# Editing a nanobody against acyl-ACP--UDP-N-acetylglucosamine O-acyltransferase

The target is a bacterial acyl-ACP--UDP-N-acetylglucosamine O-acyltransferase.

Target sequence: MKIHPTAIIDPKAELHETVEVGPYSVIDADVQIGAGTVIETHVRIYSGSRIGKFNRIHHATAIGGPPQNVGWDLNIKSGCIIGDNNVMREYFNMHRSQEEGGHTTIGNGCFLMENVTVSHDSHLGNNVIMVHAAATSGHVDIQDNAFVSGLSAIHQFCTIGENSMIGGCSKIVKDIPPYATADGNPATVIGLNAIGLKRAGFSPEARKKIKDAYKVIYHSNLNISQALKQLAEENDPSPEVQKIRNFFEKSERGVTDHR

Starting nanobody, numbered sequentially along the chain: QVQLQESGGGLEQPGGSLRLSCATSGVTFIIDSMGWYRQAPGKQRELVATFYRTGRTNYADFVEGRFTISRDNAKNTVYLQMNGLRPEDTAVYYCHADELYLDTGDEAHYWGQGTQVTVSS

Modelled complex:
């Protein structure tokens, strides 16, 4: 176990023997860290954090700090859960849940660049990319393979659909549907995430079905309710079309309009 | 820079099996996909299989279910299990990786040196 002498690690912390801890890092009690995870310099890991295998946690990252709410009860026991194979770049910040026994969560294979913030009770899926200084407010869900470009801000309770892309410097105030590109302040849907879908291995047939579904939703004389009824009547068995339908049906904040 | 090291090639009889491995090192950002291409003498290099970071896989039509691509993230290694080998599968097999540069959005493509697969007629 490669632990720098300046690191302060509570004896009740549970680190796998292969974990590395760099200079001036501080790790609380009631922390678990899995095999192969590397913690660099000046990292702060608060009590209640559960961190998986093969993560790379860069300089000045803080994980599990209290929510930013004024007057939040510091006696509430909550935490963060981070899966495997994630990269958190310099000054990454992740707050623990506001609720007793709750967790802010990140799945596997995420790449979270410098100065990114994942606020309390947010849930990131797998393979999420957040570029420098992108931030969630509380209770944001970011689904698998979403790409959040730099300096974008996501309003509380929004869901960012799978395989979507948010353009740089955007303000997201409603849900972003899967496979779409959104941009602006406030953001609007400007098209499909065509490049991202190709890079993720979606077949030409799947991409065409996605495009056709969004023609019904955004480029017809139908409102959303009418569009969803038409897609249901077409009954396309494509998983992608089913995911689009489900996303719109389940949205509580409403889904972002097309520009 | 990304380095790709193939292994596992060799001589096999028709109907036999081989397992190719491709180890990755030197990644700066994200490898979006890894895969295998092959080139027979006098032929163009052609895609065999791709494994995407998202877990999706694609296979060329000529594979006909005989090959399986898989990944071991802990070892940064991609495998191609080749079953039901045929003489026409004889080729040099190249590992390929596609790196996405998050700062620019640019792609970089990397190739291994290749491993020979020979299926006797």
């Amino acid at each position: 176990m490669k632990i720098h002498p300046t690191a302060i690690i509570d004896p009740k912390a549970e680190l796998h023997e292969t974990v590395e801890v760099g200079p001036y890092s501080v790790i609380d009690a009631d922390v678990q860290i899995g095999a192969g995870t590397v913690i660099e310099t000046h990292v702060r890991i608060y009590s209640g954090s559960r961190i998986g295998k093969f993560n790379r946690i860069h300089h000045a990252t803080a994980i599990g700090g209290p929510p930013q709410n004024v007057g939040w009860d510091l006696n509430i026991k909550s935490g963060c859960i981070i899966g495997d194979n994630n990269v958190m770049r310099e000054y990454f910040n992740m707050h623990r849940s506001q609720e007793e026994g709750g967790h802010t969560t990140i799945g596997n294979g995420c790449f979270l660049m410098e100065n990114v913030t994942v606020s309390h009770d947010s849930h990131l899926g797998n393979n999420v990319i957040m570029v420098h200084a992108a931030a969630t407010s509380g209770h944001v869900d970011i689904q698998d393979n979403a790409f959040v470009s730099g300096l974008s801000a996501i309003h509380q309770f929004c869901t960012i659909g799978e395989n979507s892309m948010i353009g740089g410097c955007s303000k997201i105030v409603k849900d972003i549907p899967p496979y779409a590109t959104a941009d602006g302040n406030p953001a609007t849907v400007i098209g499909l995430n065509a490049i991202g879908l190709k890079r993720a291995g979606f077949s030409p047939e799947a991409r065409k079905k996605i495009k056709d579904a969004y023609k019904v939703i955004y480029h017809s004389n139908l409102n959303i309710s009418q569009a969803l009824k038409q897609l249901a009547e077409e009954n396309d068995p494509s998983p992608e079309v089913q995911k689009i339908r489900n996303f719109f049906e389940k949205s509580e904040r409403g889904v972002t309009d097309h520009r | 820079q990304v380095q790709l090291q193939e292994s596992g090639g060799g001589l096999e009889q028709p109907g036999g099996s081989l397992r190719l491995s491709c180890a990755t090192s030197g990644v700066t950002f994200i490898i979006d996909s890894m895969g295998w291409y092959r080139q027979a003498p006098g032929k163009q290099r052609e895609l065999v299989a791709t494994f995407y970071r998202t877990g999706r896989t694609n296979y060329a039509d000529f594979v006909e279910g005989r090959f399986t691509i898989s990944r071991d993230n802990a070892k940064n290694t991609v495998y191609l299990q080749m079953n039901g080998l045929r003489p026409e599968d004889t080729a040099v097999y190249y590992c390929h990786a596609d790196e996405l540069y998050l700062d620019t959005g640019d792609e970089a493509h990397y190739w291994g040196q290749g491993t020979q697969v020979t299926v006797s007629s």

All structures and binding effects here are predicted by computation, and none has been measured.

## Lysine in place of Arg53, leucine in place of Asp98

The binder's Arg53, in CDR2, hydrogen-bonds to the backbone of target Gly109 and Asn127, while Asp98, in CDR3, forms a salt bridge with target Arg199. What happens with lysine at 53 and leucine at 98?

Result: Predicted affinity is far lower, so the starting design remains the baseline. Lys53 makes only a backbone hydrogen bond with Asn127, and Leu98 finds no lasting partner. The binder's Asp32 and Leu100 also lose hold of Arg199. Either edit could be responsible.

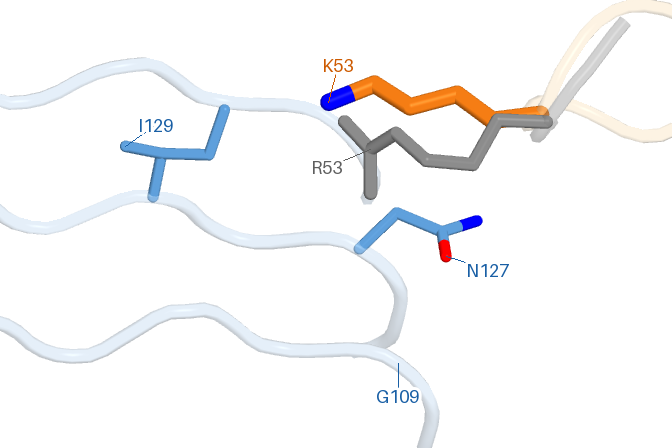
Lysine in place of Arg53 near target Gly109, Asn127 and Ile129, with the old side chain gray, the new one orange and target residues blue. Each close-up shows one of several predicted models, with close polar atoms joined by dashes; the text follows the consensus of the predictions, so the two can differ.

## Serine in place of Tyr52, glutamate in place of Arg53

Tyr52, in CDR2, rests against target Arg199, Ala200 and Gly201. How does a serine there fare, together with glutamate replacing the backbone-binding Arg53?

Result: The mutant comes out far behind in the prediction, with no reliable placement on the target. Losing the ring and reversing the charge are both plausible causes, and this pair cannot separate them.

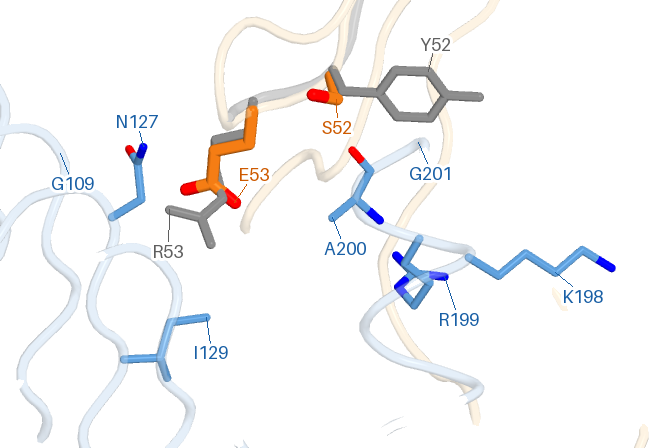
Serine in place of Tyr52 and glutamate in place of Arg53, laid onto the baseline pose near target Gly109, Asn127 and Lys198 to Gly201.

## Histidine in place of Leu102

Leu102, in CDR3, sits among target Phe111, Met113, Ile129 and Phe147. What does histidine do here?

Result: The edit is predicted to diminish binding. His102 touches target Val131 and hydrogen-bonds to target His132, but leaves all four former partners. The new polar bond probably cannot repay the loss of that hydrophobic patch.

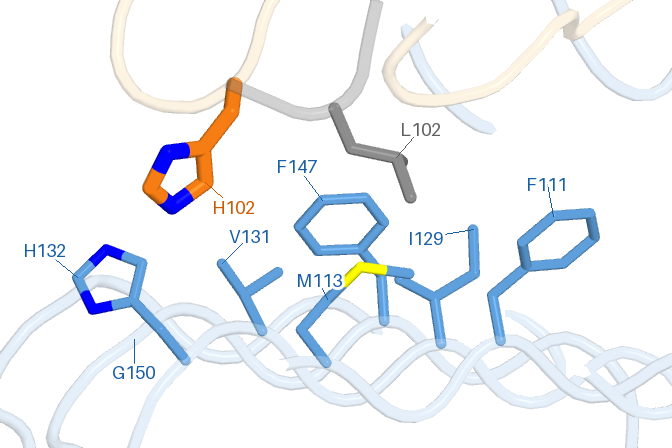
Histidine in place of Leu102, with target Phe111, Met113, Ile129, Val131, His132 and Phe147.

## Asparagine in place of Arg53

Asparagine can also donate hydrogen bonds. What if it alone replaces the binder's Arg53, the partner of target Gly109 and Asn127?

Result: Predicted affinity is much lower, and the binder's position becomes uncertain. This single edit shows that Arg53 matters in its own right, perhaps because its long reach and branched tip serve two backbone sites at once.

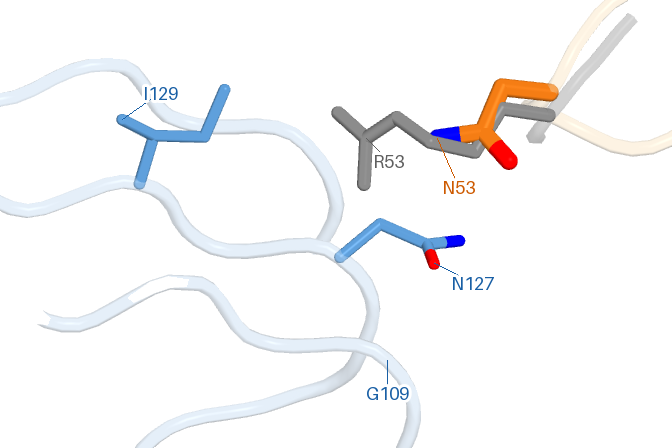
Asparagine in place of Arg53, beside target Gly109, Asn127 and Ile129.

## Tyrosine in place of Ala108

Ala108, in CDR3, has no persistent contact with the target. Does a large aromatic side chain change anything?

Result: Predicted binding is about the same, and the baseline keeps alanine. Tyr108 makes no lasting contact either, which suggests that this position lies outside the interface.

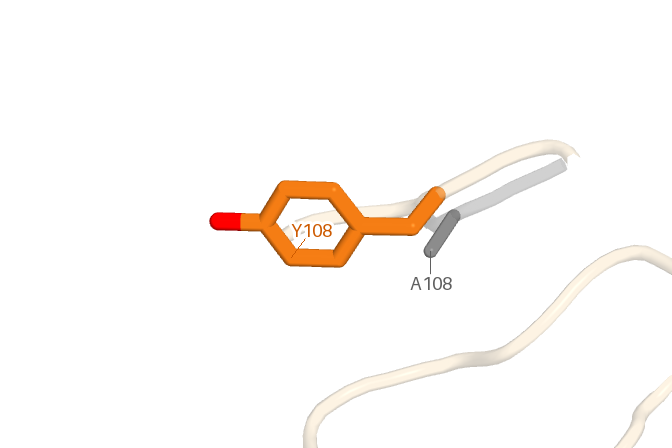
Tyrosine in place of Ala108, with no target residue near enough to draw.

## Methionine in place of both Ile30 and Tyr52

Ile30, in CDR1, touches target Phe111 and Ile129, and the binder's Tyr52 covers target Arg199 to Gly201. How do two flexible methionines compare?

Result: The pair is predicted to diminish binding greatly, and no dependable bound arrangement emerges. Both mutants lacking Tyr52 fare badly, hinting that its ring matters, but each carries a second edit.

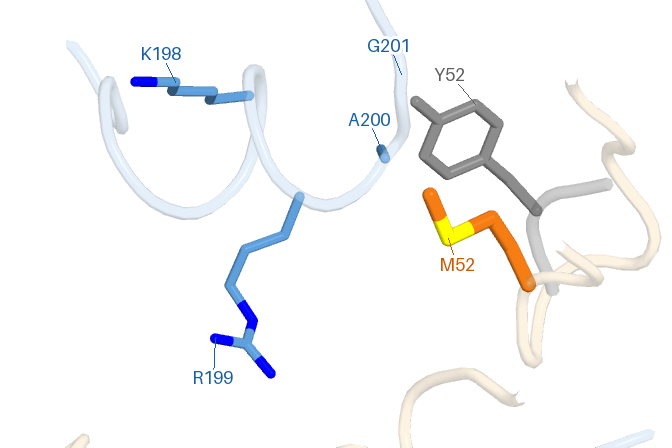
Methionine in place of Tyr52, beside target Lys198, Arg199, Ala200 and Gly201.

## Serine in place of Thr54, leucine in place of Gly105

Thr54, in CDR2, lies against target Asn145 and Ala200 and hydrogen-bonds to the Ala200 backbone. Gly105, in CDR3, has no regular partner. What follows from trimming one and enlarging the other?

Result: This mutant comes out ahead in the prediction, and both edits enter the baseline. Ser54 only grazes target Asn127, Asn145 and Ala200, while Leu105 settles against target Phe147. That added hydrophobic contact is a plausible source of the gain, though neither edit is tested alone.

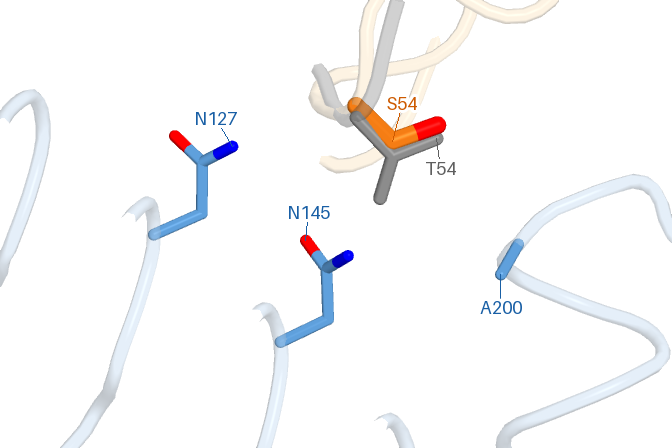
Serine in place of Thr54, near target Asn127, Asn145 and Ala200.

## Tyrosine in place of Ser54

The binder's Ser54 now just brushes target Asn127, Asn145 and Ala200. What happens when tyrosine occupies that space?

Result: Predicted affinity is lower, so serine stays. Tyr54 presses against all three residues, so the contacts alone do not explain the loss. A bulky ring may be awkward beside these polar side chains and the backbone.

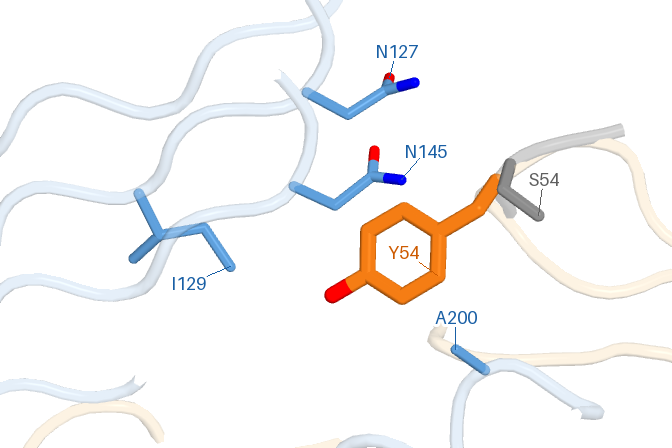
Tyrosine in place of Ser54, with target Asn127, Ile129, Asn145 and Ala200.

## Valine in place of Ile30

The binder's Ile30 reaches both Phe111 and Ile129 on the target. What is the effect of one carbon fewer?

Result: Valine is predicted to boost binding and joins the baseline. Val30 keeps Phe111 and gives up Ile129. The contacts offer no clear reason for the gain, although a smaller branched side chain may fit more comfortably.

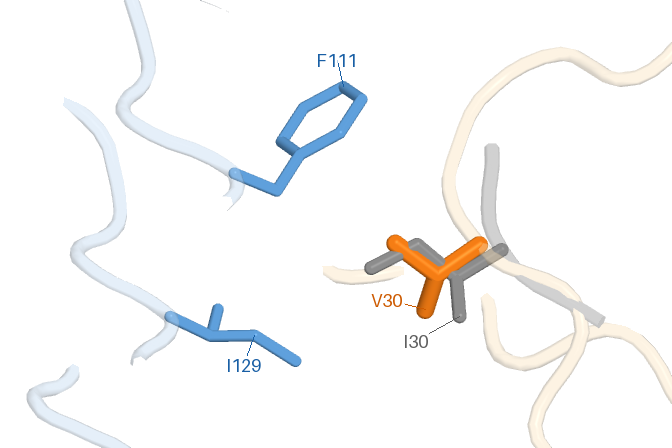
Valine in place of Ile30, beside target Phe111 and Ile129.

## Isoleucine in place of Asp32

Asp32, in CDR1, leans on target Arg199 and forms a salt bridge with it. How does uncharged isoleucine compare?

Result: Predicted affinity is higher, and the edit is carried forward. Ile32 still lies against Arg199, although the salt bridge is gone and the binder's Asp98 and Leu100 also let go of that arginine. Meanwhile, Ser54 gains packing and a hydrogen bond to the backbone of target Ala200, and Leu105 gains a backbone hydrogen bond with Arg199. Isoleucine may suit the arginine's hydrocarbon stem, with the binder's Glu107 still there to pair with the charge.

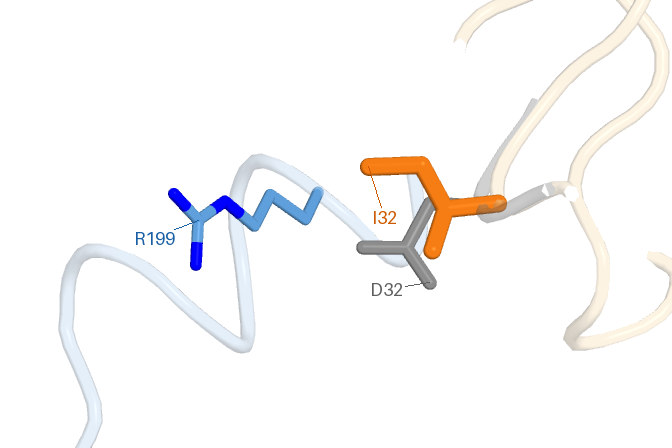
Isoleucine in place of Asp32, next to target Arg199.

## Glutamate in place of Asp103

Asp103, in CDR3, makes no sustained contact with the target. What does the same charge do on a longer side chain?

Result: The prediction is essentially level, and aspartate stays. Glu103 touches and hydrogen-bonds to target His132 but approaches the negative charge of target Glu114, and the binder's Phe29 loses target Met113. These effects may cancel.

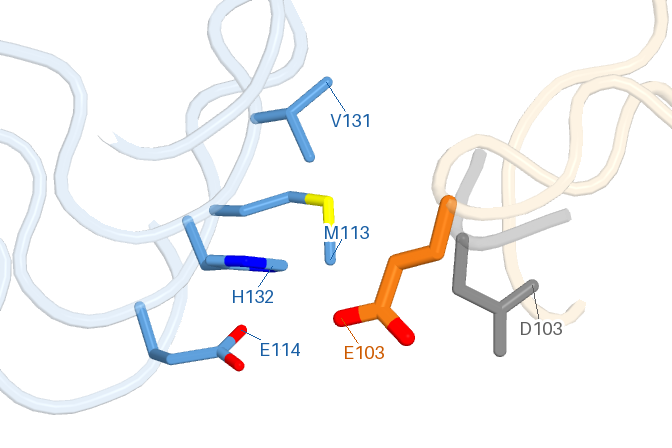
Glutamate in place of Asp103, with target Met113, Glu114, Val131 and His132.

## Isoleucine in place of Leu105

The binder's Leu105 rests on target Phe147 and makes a backbone hydrogen bond with target Arg199. Does swapping in its isomer matter?

Result: The mutant comes out far behind in the prediction. Ile105 keeps the hydrogen bond but trades Phe147 for target Ile195. The binder's Leu102 loses target Phe111, Ile129 and Phe147, though Val30 picks up Ile129. Branching next to the backbone may reshape CDR3 and pull it off the hydrophobic patch.

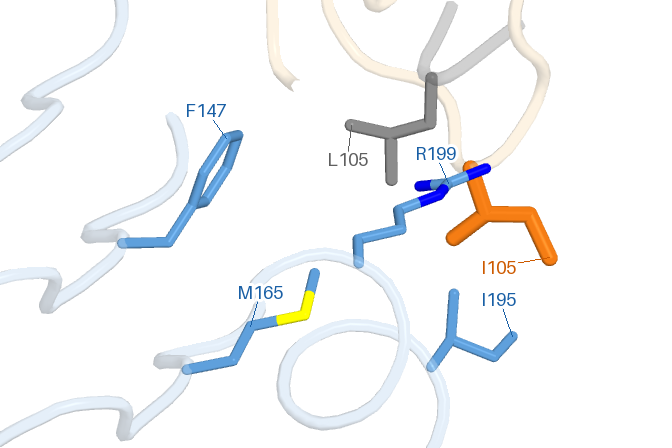
Isoleucine in place of Leu105, among target Phe147, Met165, Ile195 and Arg199.

## Proline in place of Leu102, glutamate in place of Asp103

In the baseline, Leu102 contacts target Phe111, Met113, Ile129 and Phe147, while Asp103 has no steady partner. What do proline and glutamate do together?

Result: Predicted affinity hardly moves, and neither edit is kept. Pro102 retains all four partners, and Glu103 touches target His132. Val30 gains target Ile129 and Leu105 gains target Met165, while Phe29 loses Met113. Unlike histidine, nonpolar proline appears able to cover this patch, at least alongside Glu103.

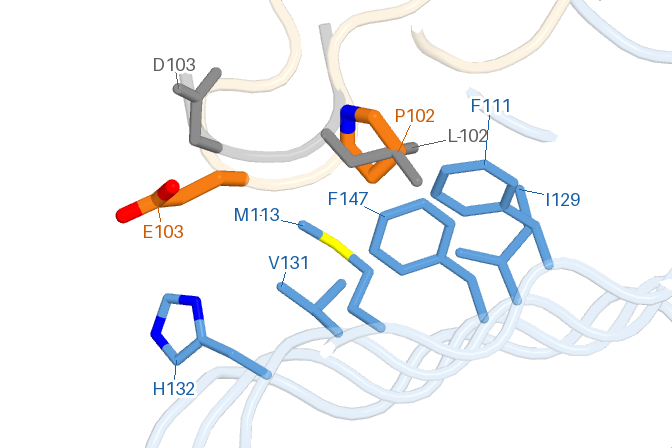
Proline in place of Leu102 and glutamate in place of Asp103, with target Phe111, Met113, Ile129, His132 and Phe147.

## Tyrosine in place of Phe29

Phe29, in CDR1, lies against target Phe111 and Met113. What does adding a hydroxyl to its ring do?

Result: Predicted binding is roughly unchanged, so phenylalanine remains. Tyr29 holds Phe111 but not Met113, which suggests that the second contact contributes little.

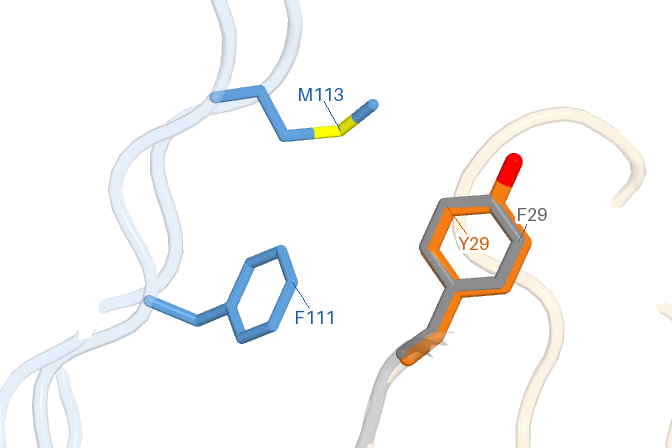
Tyrosine in place of Phe29, beside target Phe111 and Met113.

## What the predictions favor

The best design carries valine in place of Ile30, isoleucine in place of Asp32, serine in place of Thr54 and leucine in place of Gly105. It comes out far ahead of the start in the prediction, with a confidently modelled interface.

Final sequence: QVQLQESGGGLEQPGGSLRLSCATSGVTFVIISMGWYRQAPGKQRELVATFYRSGRTNYADFVEGRFTISRDNAKNTVYLQMNGLRPEDTAVYYCHADELYLDTLDEAHYWGQGTQVTVSS

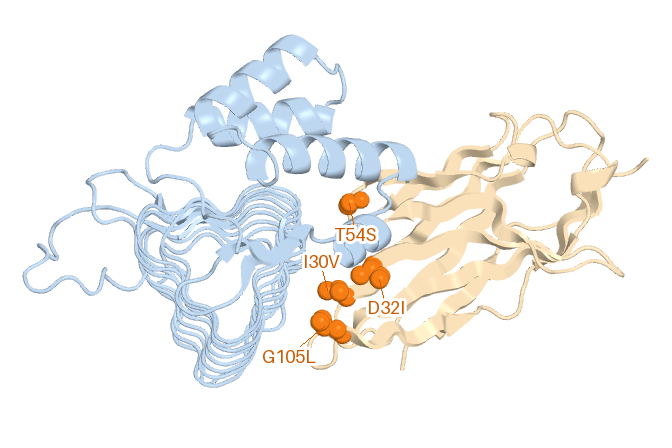
The final complex, with the target pale blue, the binder pale orange and side chains that differ from the start as orange spheres.

On the target's patch of Phe111, Met113, Ile129 and Phe147, the predictions favor nonpolar binder residues of particular shapes: an aromatic ring at 29, valine at 30, and leucine at 102 and 105. Proline at 102 is tolerated alongside Glu103.

Around target Arg199 to Phe202, they favor isoleucine at 32 and a small residue at 54 that can hydrogen-bond to the backbone, and probably the ring of Tyr52. The binder's Glu107 and Arg56 form salt bridges with target Arg199 and Glu240, respectively, although no mutant tests them. Arginine is preferred at 53, where it reaches the backbone of target Gly109 and Asn127.

The predictions argue against replacing Arg53, and against tyrosine at 54, histidine at 102 or isoleucine at 105. On this surface, side-chain fit appears to count for more than extra contacts or salt bridges.